Mutating a nanobody against a DUF2958 domain-containing protein

The target is a DUF2958 domain-containing protein from Gammaproteobacteria: MPAINLAALRNFIPAGELAVIRSCVAGEEGAYFRAKLIEFSERVQTMPKIYEQHGLGTAAVAHLRYFRGDSAWYVIERDTSNEQLQAFGMAALGGYEPELGYINLAELIAAGVELDLHFSPTRLDALEALAA

The starting binder is a nanobody (VHH): EVQLVESGGGVVQPGGSLRLSCAASGFYFSYFEMSWVRQAPGKGPEWVSRIRTDGSRTYYADSVKGRFTISRDNSKNTLYLQMNSLRPEDTALYYCARWFASRGVYDSSSQGTLVTVSS

Structure prediction before any mutation:
Amino acid sequence: MPAINLAALRNFIPAGELAVIRSCVAGEEGAYFRAKLIEFSERVQTMPKIYEQHGLGTAAVAHLRYFRGDSAWYVIERDTSNEQLQAFGMAALGGYEPELGYINLAELIAAGVELDLHFSPTRLDALEALAA
Amino acid sequence: EVQLVESGGGVVQPGGSLRLSCAASGFYFSYFEMSWVRQAPGKGPEWVSRIRTDGSRTYYADSVKGRFTISRDNSKNTLYLQMNSLRPEDTALYYCARWFASRGVYDSSSQGTLVTVSS
């Protein structure tokens, strides 16, 4: 059975957001939030590492979405270096075309972005169609 | 180890041209947008130009638009800056930097290459 792995999640979910999710586990929507913790524990541990989707172009899959205001950041591949602070992905800043590049997750989380709990792994070509 | 090594700087008269190169190693070059940044004597860093990971789009500071052209060759892990119609105010230490898409910031561990535009 998949299990909650808080140690893995702490690198990917802002601390305040994680605390709220954990407090919600005890409430009326507890089963939903527990399922989300299980889902994201698995995702952050198993999503592609740097270069594993190289060559797929727009068929590459984004596994995490972060957002703040009109901006969104999509994580395609996680960097497993000791820093655990970077990823390859797509930045969709409000008012600008989306850009592929390296994303500093630690800086984004410190800047107050939220992890989108409703985001399912999605191909880049599907994301581009939705943004149109 | 991440390394960025610039070359191609020198002394040139106003109106002249130079082509700068930046050789990259120690990271997946094709995964990074890249930038040129310059620092004139006694001034802070000034962003000059940026290029997407695949070279499909380029961006320039207003002070260099129409005169400078950024390009890249991902097969050679090399970034370029073609500088035409050079002016004395283009005199600076030029260095390349990796540009992070997440917040529009860059980092650099290079020494740069000096461009001097004078009579």

The site centers on the target strand from E99 to N104, with neighboring strands supplying W73, E77, F88, M90 and A91. Target loops add I50, Y51 and E97, and a helix carries E107, L108 and A111. Numbering is sequential along each chain and follows no antibody scheme. Every structure and outcome here is computed, and nothing has been measured.

1. Binder Y31 rests against target I50, Y51, E77, F88 and Y102, and hydrogen-bonds to E77. What does Y31V do to the starting design?

Result: Predicted affinity falls, and the variant cannot be placed on the target with confidence. Valine is probably too short to span this patch, and it has no hydroxyl to offer E77.

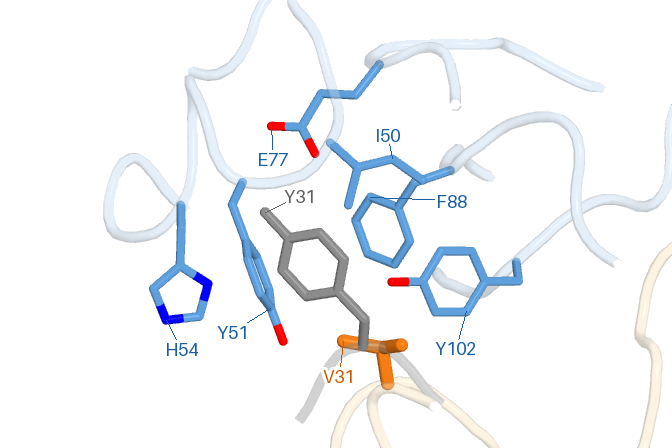
Y31V is shown with the old side chain gray, the new one orange and target residues, including Y51, E77 and F88, blue. Only one of the repeated predictions is pictured each time, with dashes for its possible hydrogen bonds; only those that persist from model to model count as bonds in the text.

2. Binder Y59 donates a hydrogen bond to target E99. How does Y59K fare, with a positive charge near that acid?

Result: The variant comes out behind in the prediction, and its binding mode is uncertain. A flexible lysine may not present its charge where the rigid ring holds its hydroxyl.

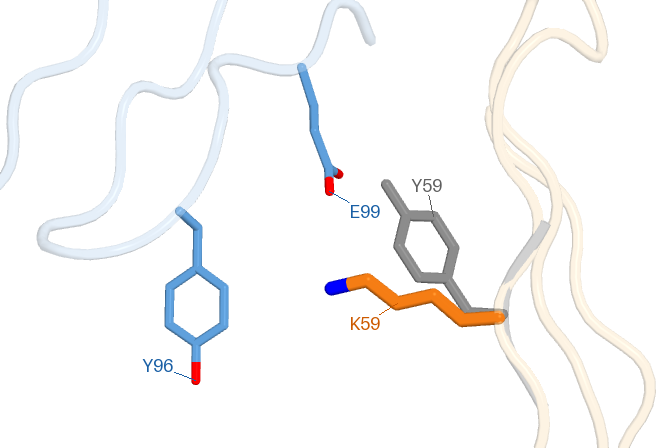
Y59K is overlaid on the earlier design's pose, beside target Y96 and E99.

3. Binder S102 touches target I103 and L108. Its backbone hydrogen-bonds to target W73, and its side chain to the backbone of target N104. What follows from S102M?

Result: It underperforms in silico, with no reliable pose. Methionine cannot reproduce the hydroxyl's bond and may be too long for the space.

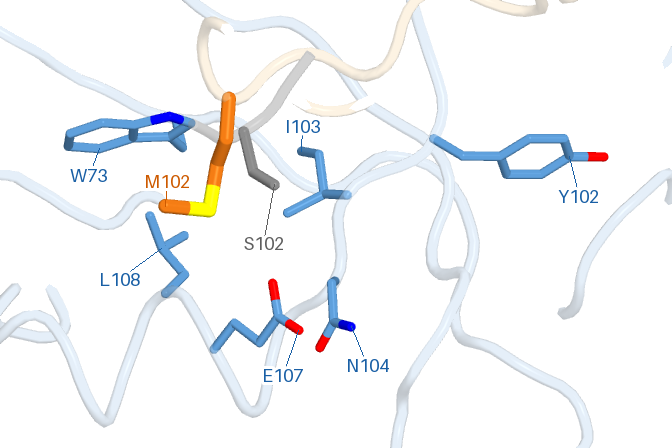
S102M is shown among target W73, I103, N104 and L108.

4. Binder A101 lies against target G101 and pairs backbone to backbone with target Y102. What happens when A101I enlarges the side chain?

Result: Predicted affinity rises sharply, and this variant becomes the running best. Isoleucine keeps both interactions and also reaches target M90, A91, L100 and I103, while binder R52 gains contact with target E99. Because glycine has no side chain, target G101 probably leaves a hydrophobic hollow that isoleucine fills more fully than alanine.

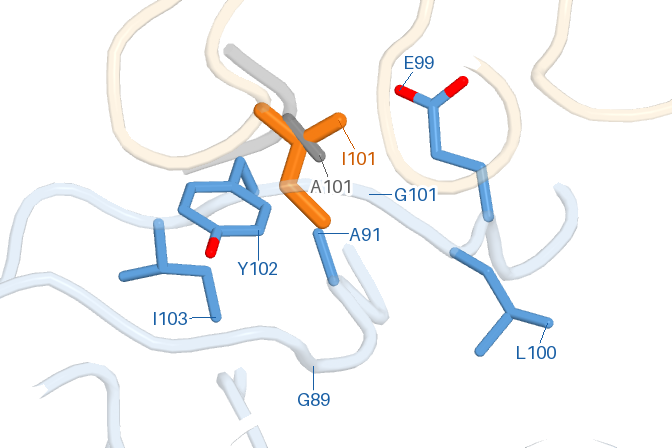
A101I is shown with target A91, L100, G101, Y102 and I103.

5. Binder I101 now covers target M90, A91, L100, G101 and I103. How does the small, polar side chain of I101S compare?

Result: It is far inferior by the score and yields no trustworthy complex. Serine could still make the backbone bond, so lost nonpolar packing is the likely cause.

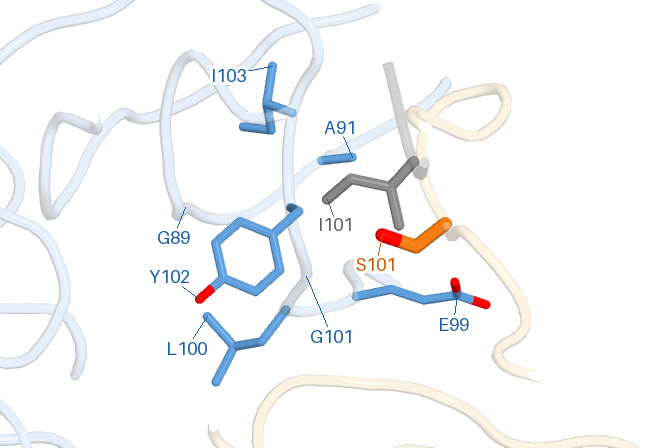
I101S is shown near target A91, G101 and I103.

6. Binder V105 only grazes target E107. What comes of putting an acid there with V105E?

Result: The variant comes out ahead in the prediction, so V105E joins A101I in the running best. The glutamate makes no persistent contact with the target, and the contacts leave this gain unexplained.

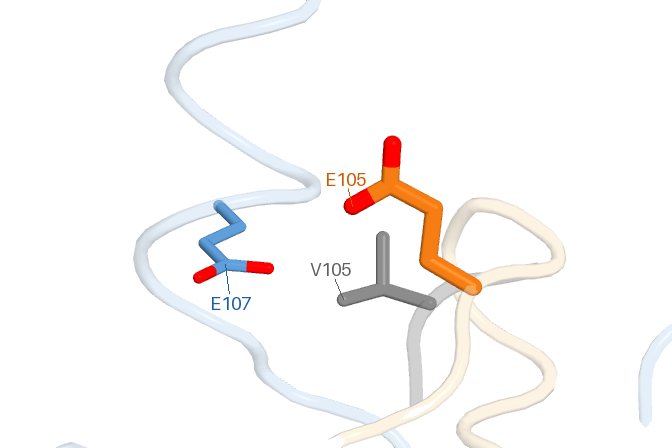
V105E is shown beside target E107.

7. Binder Y31 still meets target I50, Y51, E77, F88 and Y102. Where does Y31L rank, with a longer aliphatic side chain than valine?

Result: It lands far behind the running best in the prediction, without a dependable pose. Hydrophobic character alone appears insufficient at a patch lined with aromatic rings and an acid.

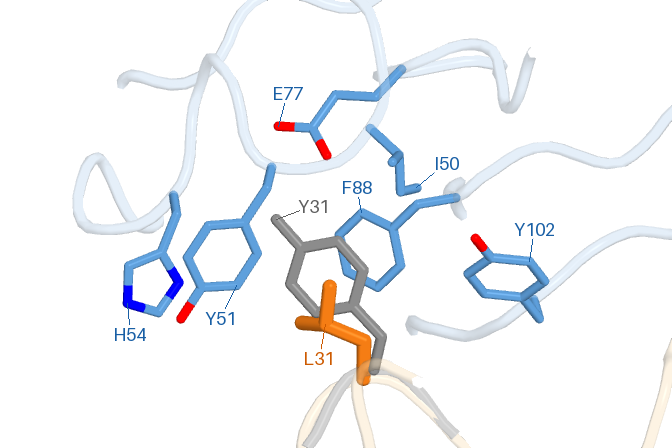
Y31L is superimposed on the earlier design's pose, near target Y51, E77, F88 and Y102.

8. Binder Y28 leans on the target loop residues I50 and Y51. What is the effect of Y28T?

Result: Predicted affinity falls steeply, and the binder's placement becomes uncertain. Threonine likely lacks the reach and broad face with which tyrosine covers this loop.

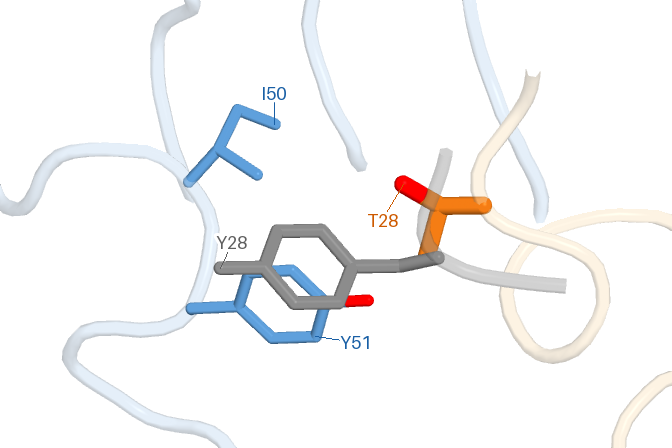
Y28T is shown with target I50 and Y51.

9. Binder Y31 lies between target I50, Y51, F88 and Y102, bonded to E77. Does the branching of isoleucine suit this spot in Y31I?

Result: The variant underperforms heavily in silico, and no convincing pose emerges. Taken with valine and leucine, this suggests that a branched chain is a poor substitute for the flat phenol.

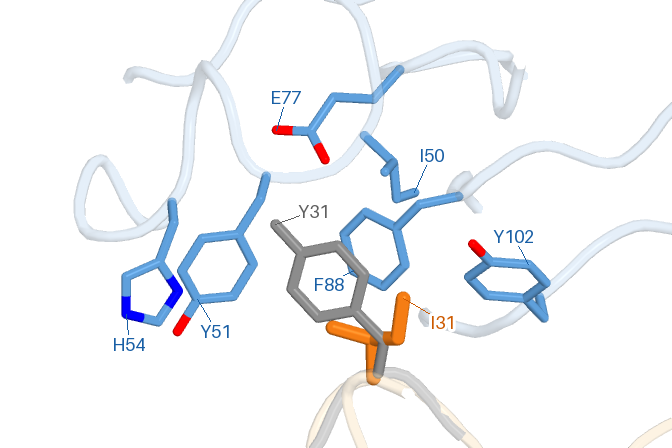
Y31I is laid onto the earlier design's pose, among target I50, Y51, E77 and F88.

10. Binder Y31 offers a ring to those same target residues and a hydrogen bond to E77. What about Y31H, which also has a ring and a donor?

Result: By the score it is far inferior, and its position on the target is unresolved. The smaller, more polar ring probably cannot both cover the patch and reach E77.

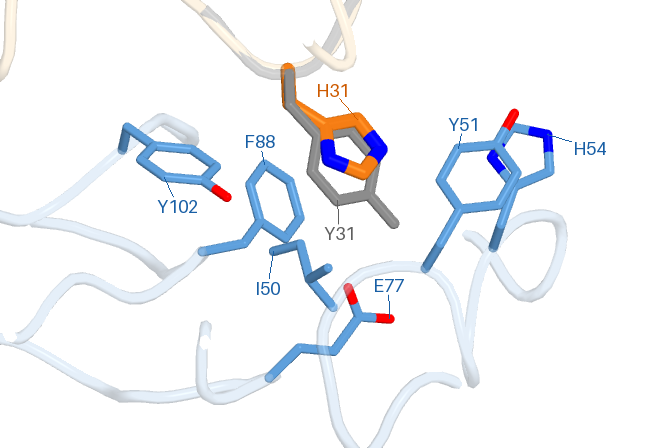
Y31H is placed on the earlier design's pose, with target Y51, H54, E77 and Y102.

11. Binder F32 contacts target Y102. How does the design respond to F32V?

Result: Predicted affinity falls. Valine still touches Y102, so the partner is unchanged, but it plausibly buries less of that ring than phenylalanine does.

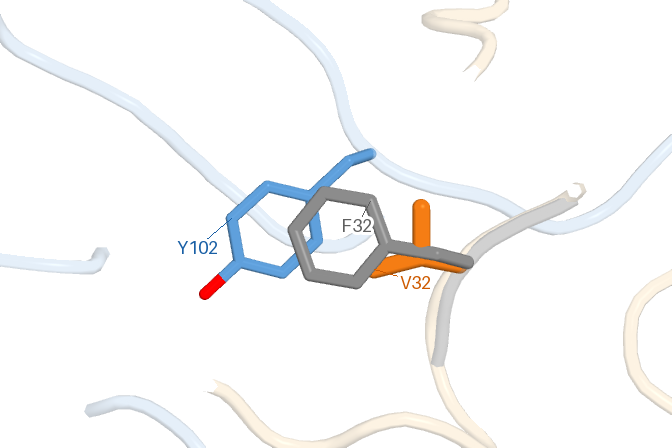
F32V is shown next to target Y102.

12. In the running best, binder I101 touches target M90, A91, E99, L100, G101 and I103. What does I101Q do, with similar bulk and an amide tip?

Result: It comes out far behind in the prediction, lacking a credible pose. Size alone seems not to suffice, perhaps because burying an amide among mostly nonpolar groups is costly.

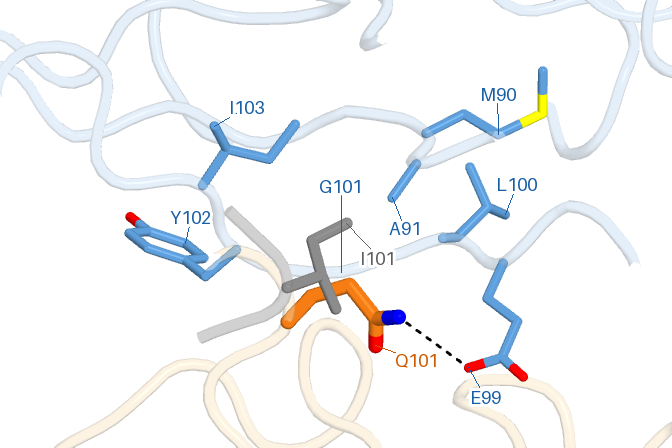
I101Q is shown among target M90, A91, E99, G101 and I103.

13. Binder R103 lies along target E107 and forms a salt bridge with it. What happens when R103F exchanges the charge for a ring?

Result: The variant outperforms in silico, making A101I/V105E/R103F the running best. The salt bridge is gone, but phenylalanine contacts target E107, L108, A111 and V113. Covering this largely nonpolar surface probably repays the loss of an exposed ion pair. Elsewhere, hydrogen bonds form between the backbone of binder I101 and target W73, and between binder E105 and target N104. Binder F100 and S102 lose touch with target Q86 and I103, respectively.

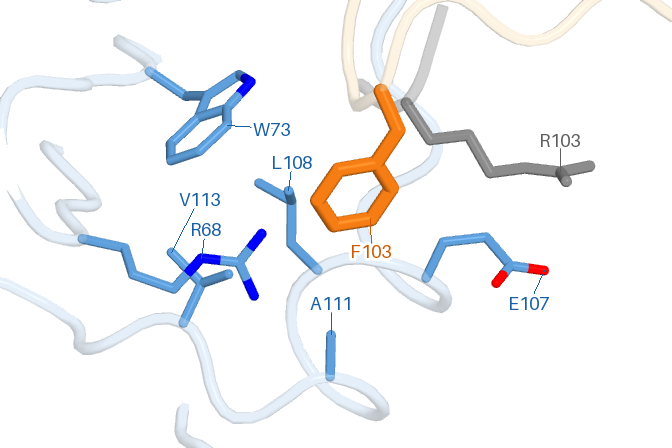
R103F is shown with target E107, L108, A111 and V113.

14. Binder Y31 retains its bond to target E77 and its packing with target I50, Y51, F88 and Y102. How does a short amide fare in Y31N?

Result: There is a large fall in predicted affinity. Asparagine keeps F88 and Y102 but loses I50, Y51 and E77, apparently for lack of reach. Among other shifts, binder E105 loses its bond to target N104.

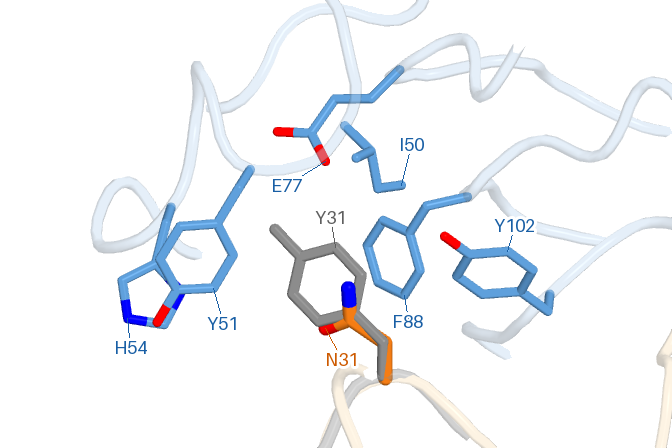
Y31N is shown with target I50, Y51, E77, F88 and Y102.

15. Binder I101 packs against target M90, A91, E99, L100, G101 and I103, and its backbone bonds to target W73 and Y102. What does an aromatic side chain bring in I101F?

Result: The variant is far inferior by the score. The backbone bonds survive, but contact with M90, L100 and I103 disappears, and binder F100 and E105 disengage from target N104. The rigid ring likely fits the hollow poorly.

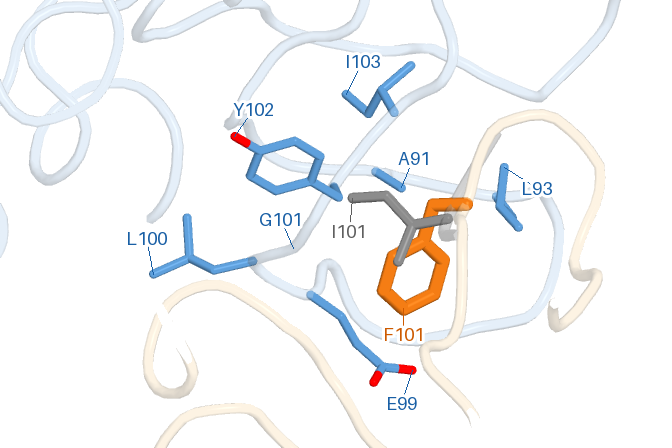
I101F is shown near target A91, E99, G101 and I103.

16. Binder I101 remains seated over target G101, between M90, A91, E99, L100 and I103. Where does the larger ring system of I101W rank?

Result: It underperforms by a wide margin in silico. Tryptophan keeps the backbone bonds and touches target A91, L93 and E99, but leaves M90, L100, G101 and I103, which suggests that it lies outside the hollow. Binder Y59 gains a hydrogen bond to target E99 while binder R50 loses its salt bridge there, and binder F100 and E105 again part from target N104.

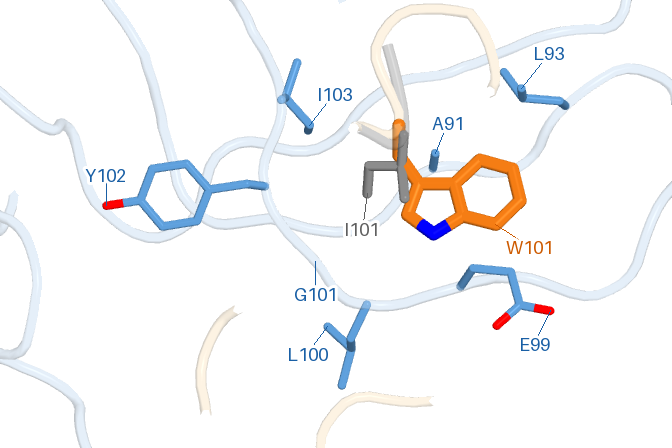
I101W is shown with target A91, L93, E99 and G101.

17. Binder Y31 sets its ring against target I50, Y51, F88 and Y102 and bonds to target E77. What if Y31F removes only the hydroxyl?

Result: Predicted affinity falls, though less than with Y31N. Phenylalanine keeps all those partners except E77, which suggests that both ring and hydroxyl contribute. Binder Y28 also loses target Y51, and binder I101 and E105 lose their bonds to target W73 and N104, respectively.

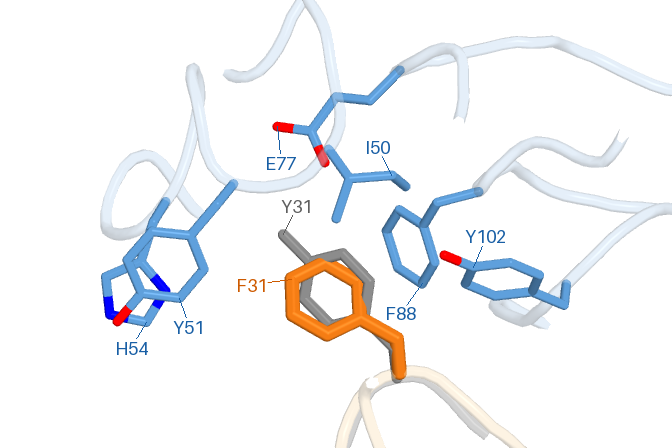
Y31F is shown among target I50, Y51, E77, F88 and Y102.

The best design overall carries A101I/R103F/V105E, comes out far ahead of the start in the prediction and has a confidently modelled interface: EVQLVESGGGVVQPGGSLRLSCAASGFYFSYFEMSWVRQAPGKGPEWVSRIRTDGSRTYYADSVKGRFTISRDNSKNTLYLQMNSLRPEDTALYYCARWFISFGEYDSSSQGTLVTVSS

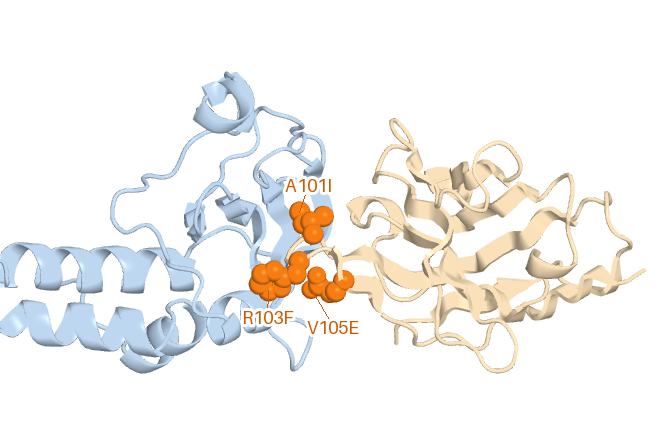
The final complex is shown with the target pale blue, the binder pale orange and the side chains of A101I/R103F/V105E as orange spheres.

What, then, does this target want from a binder? The predictions favor isoleucine at binder position 101, packed over target G101 while its backbone pairs with target Y102. Smaller, polar and aromatic alternatives all rank far lower. At binder position 31 they favor tyrosine over every replacement tried, apparently because it both spans the aromatic patch and bonds to target E77. At binder position 103 they prefer phenylalanine against the target helix to a salt-bridging arginine.

Around this core, the predictions favor keeping the rings of binder Y28, F32 and Y59 and the small polar S102. They also prefer glutamate to valine at binder position 105, for unclear reasons. Binder R50, R52 and R57 form salt bridges with the acidic pair E97 and E99 on the target, though no variant tests them. By these predictions, the changes to avoid are trimming the aromatic residues that face target I50, Y51 and Y102, and putting polar groups or bulky rings over target G101.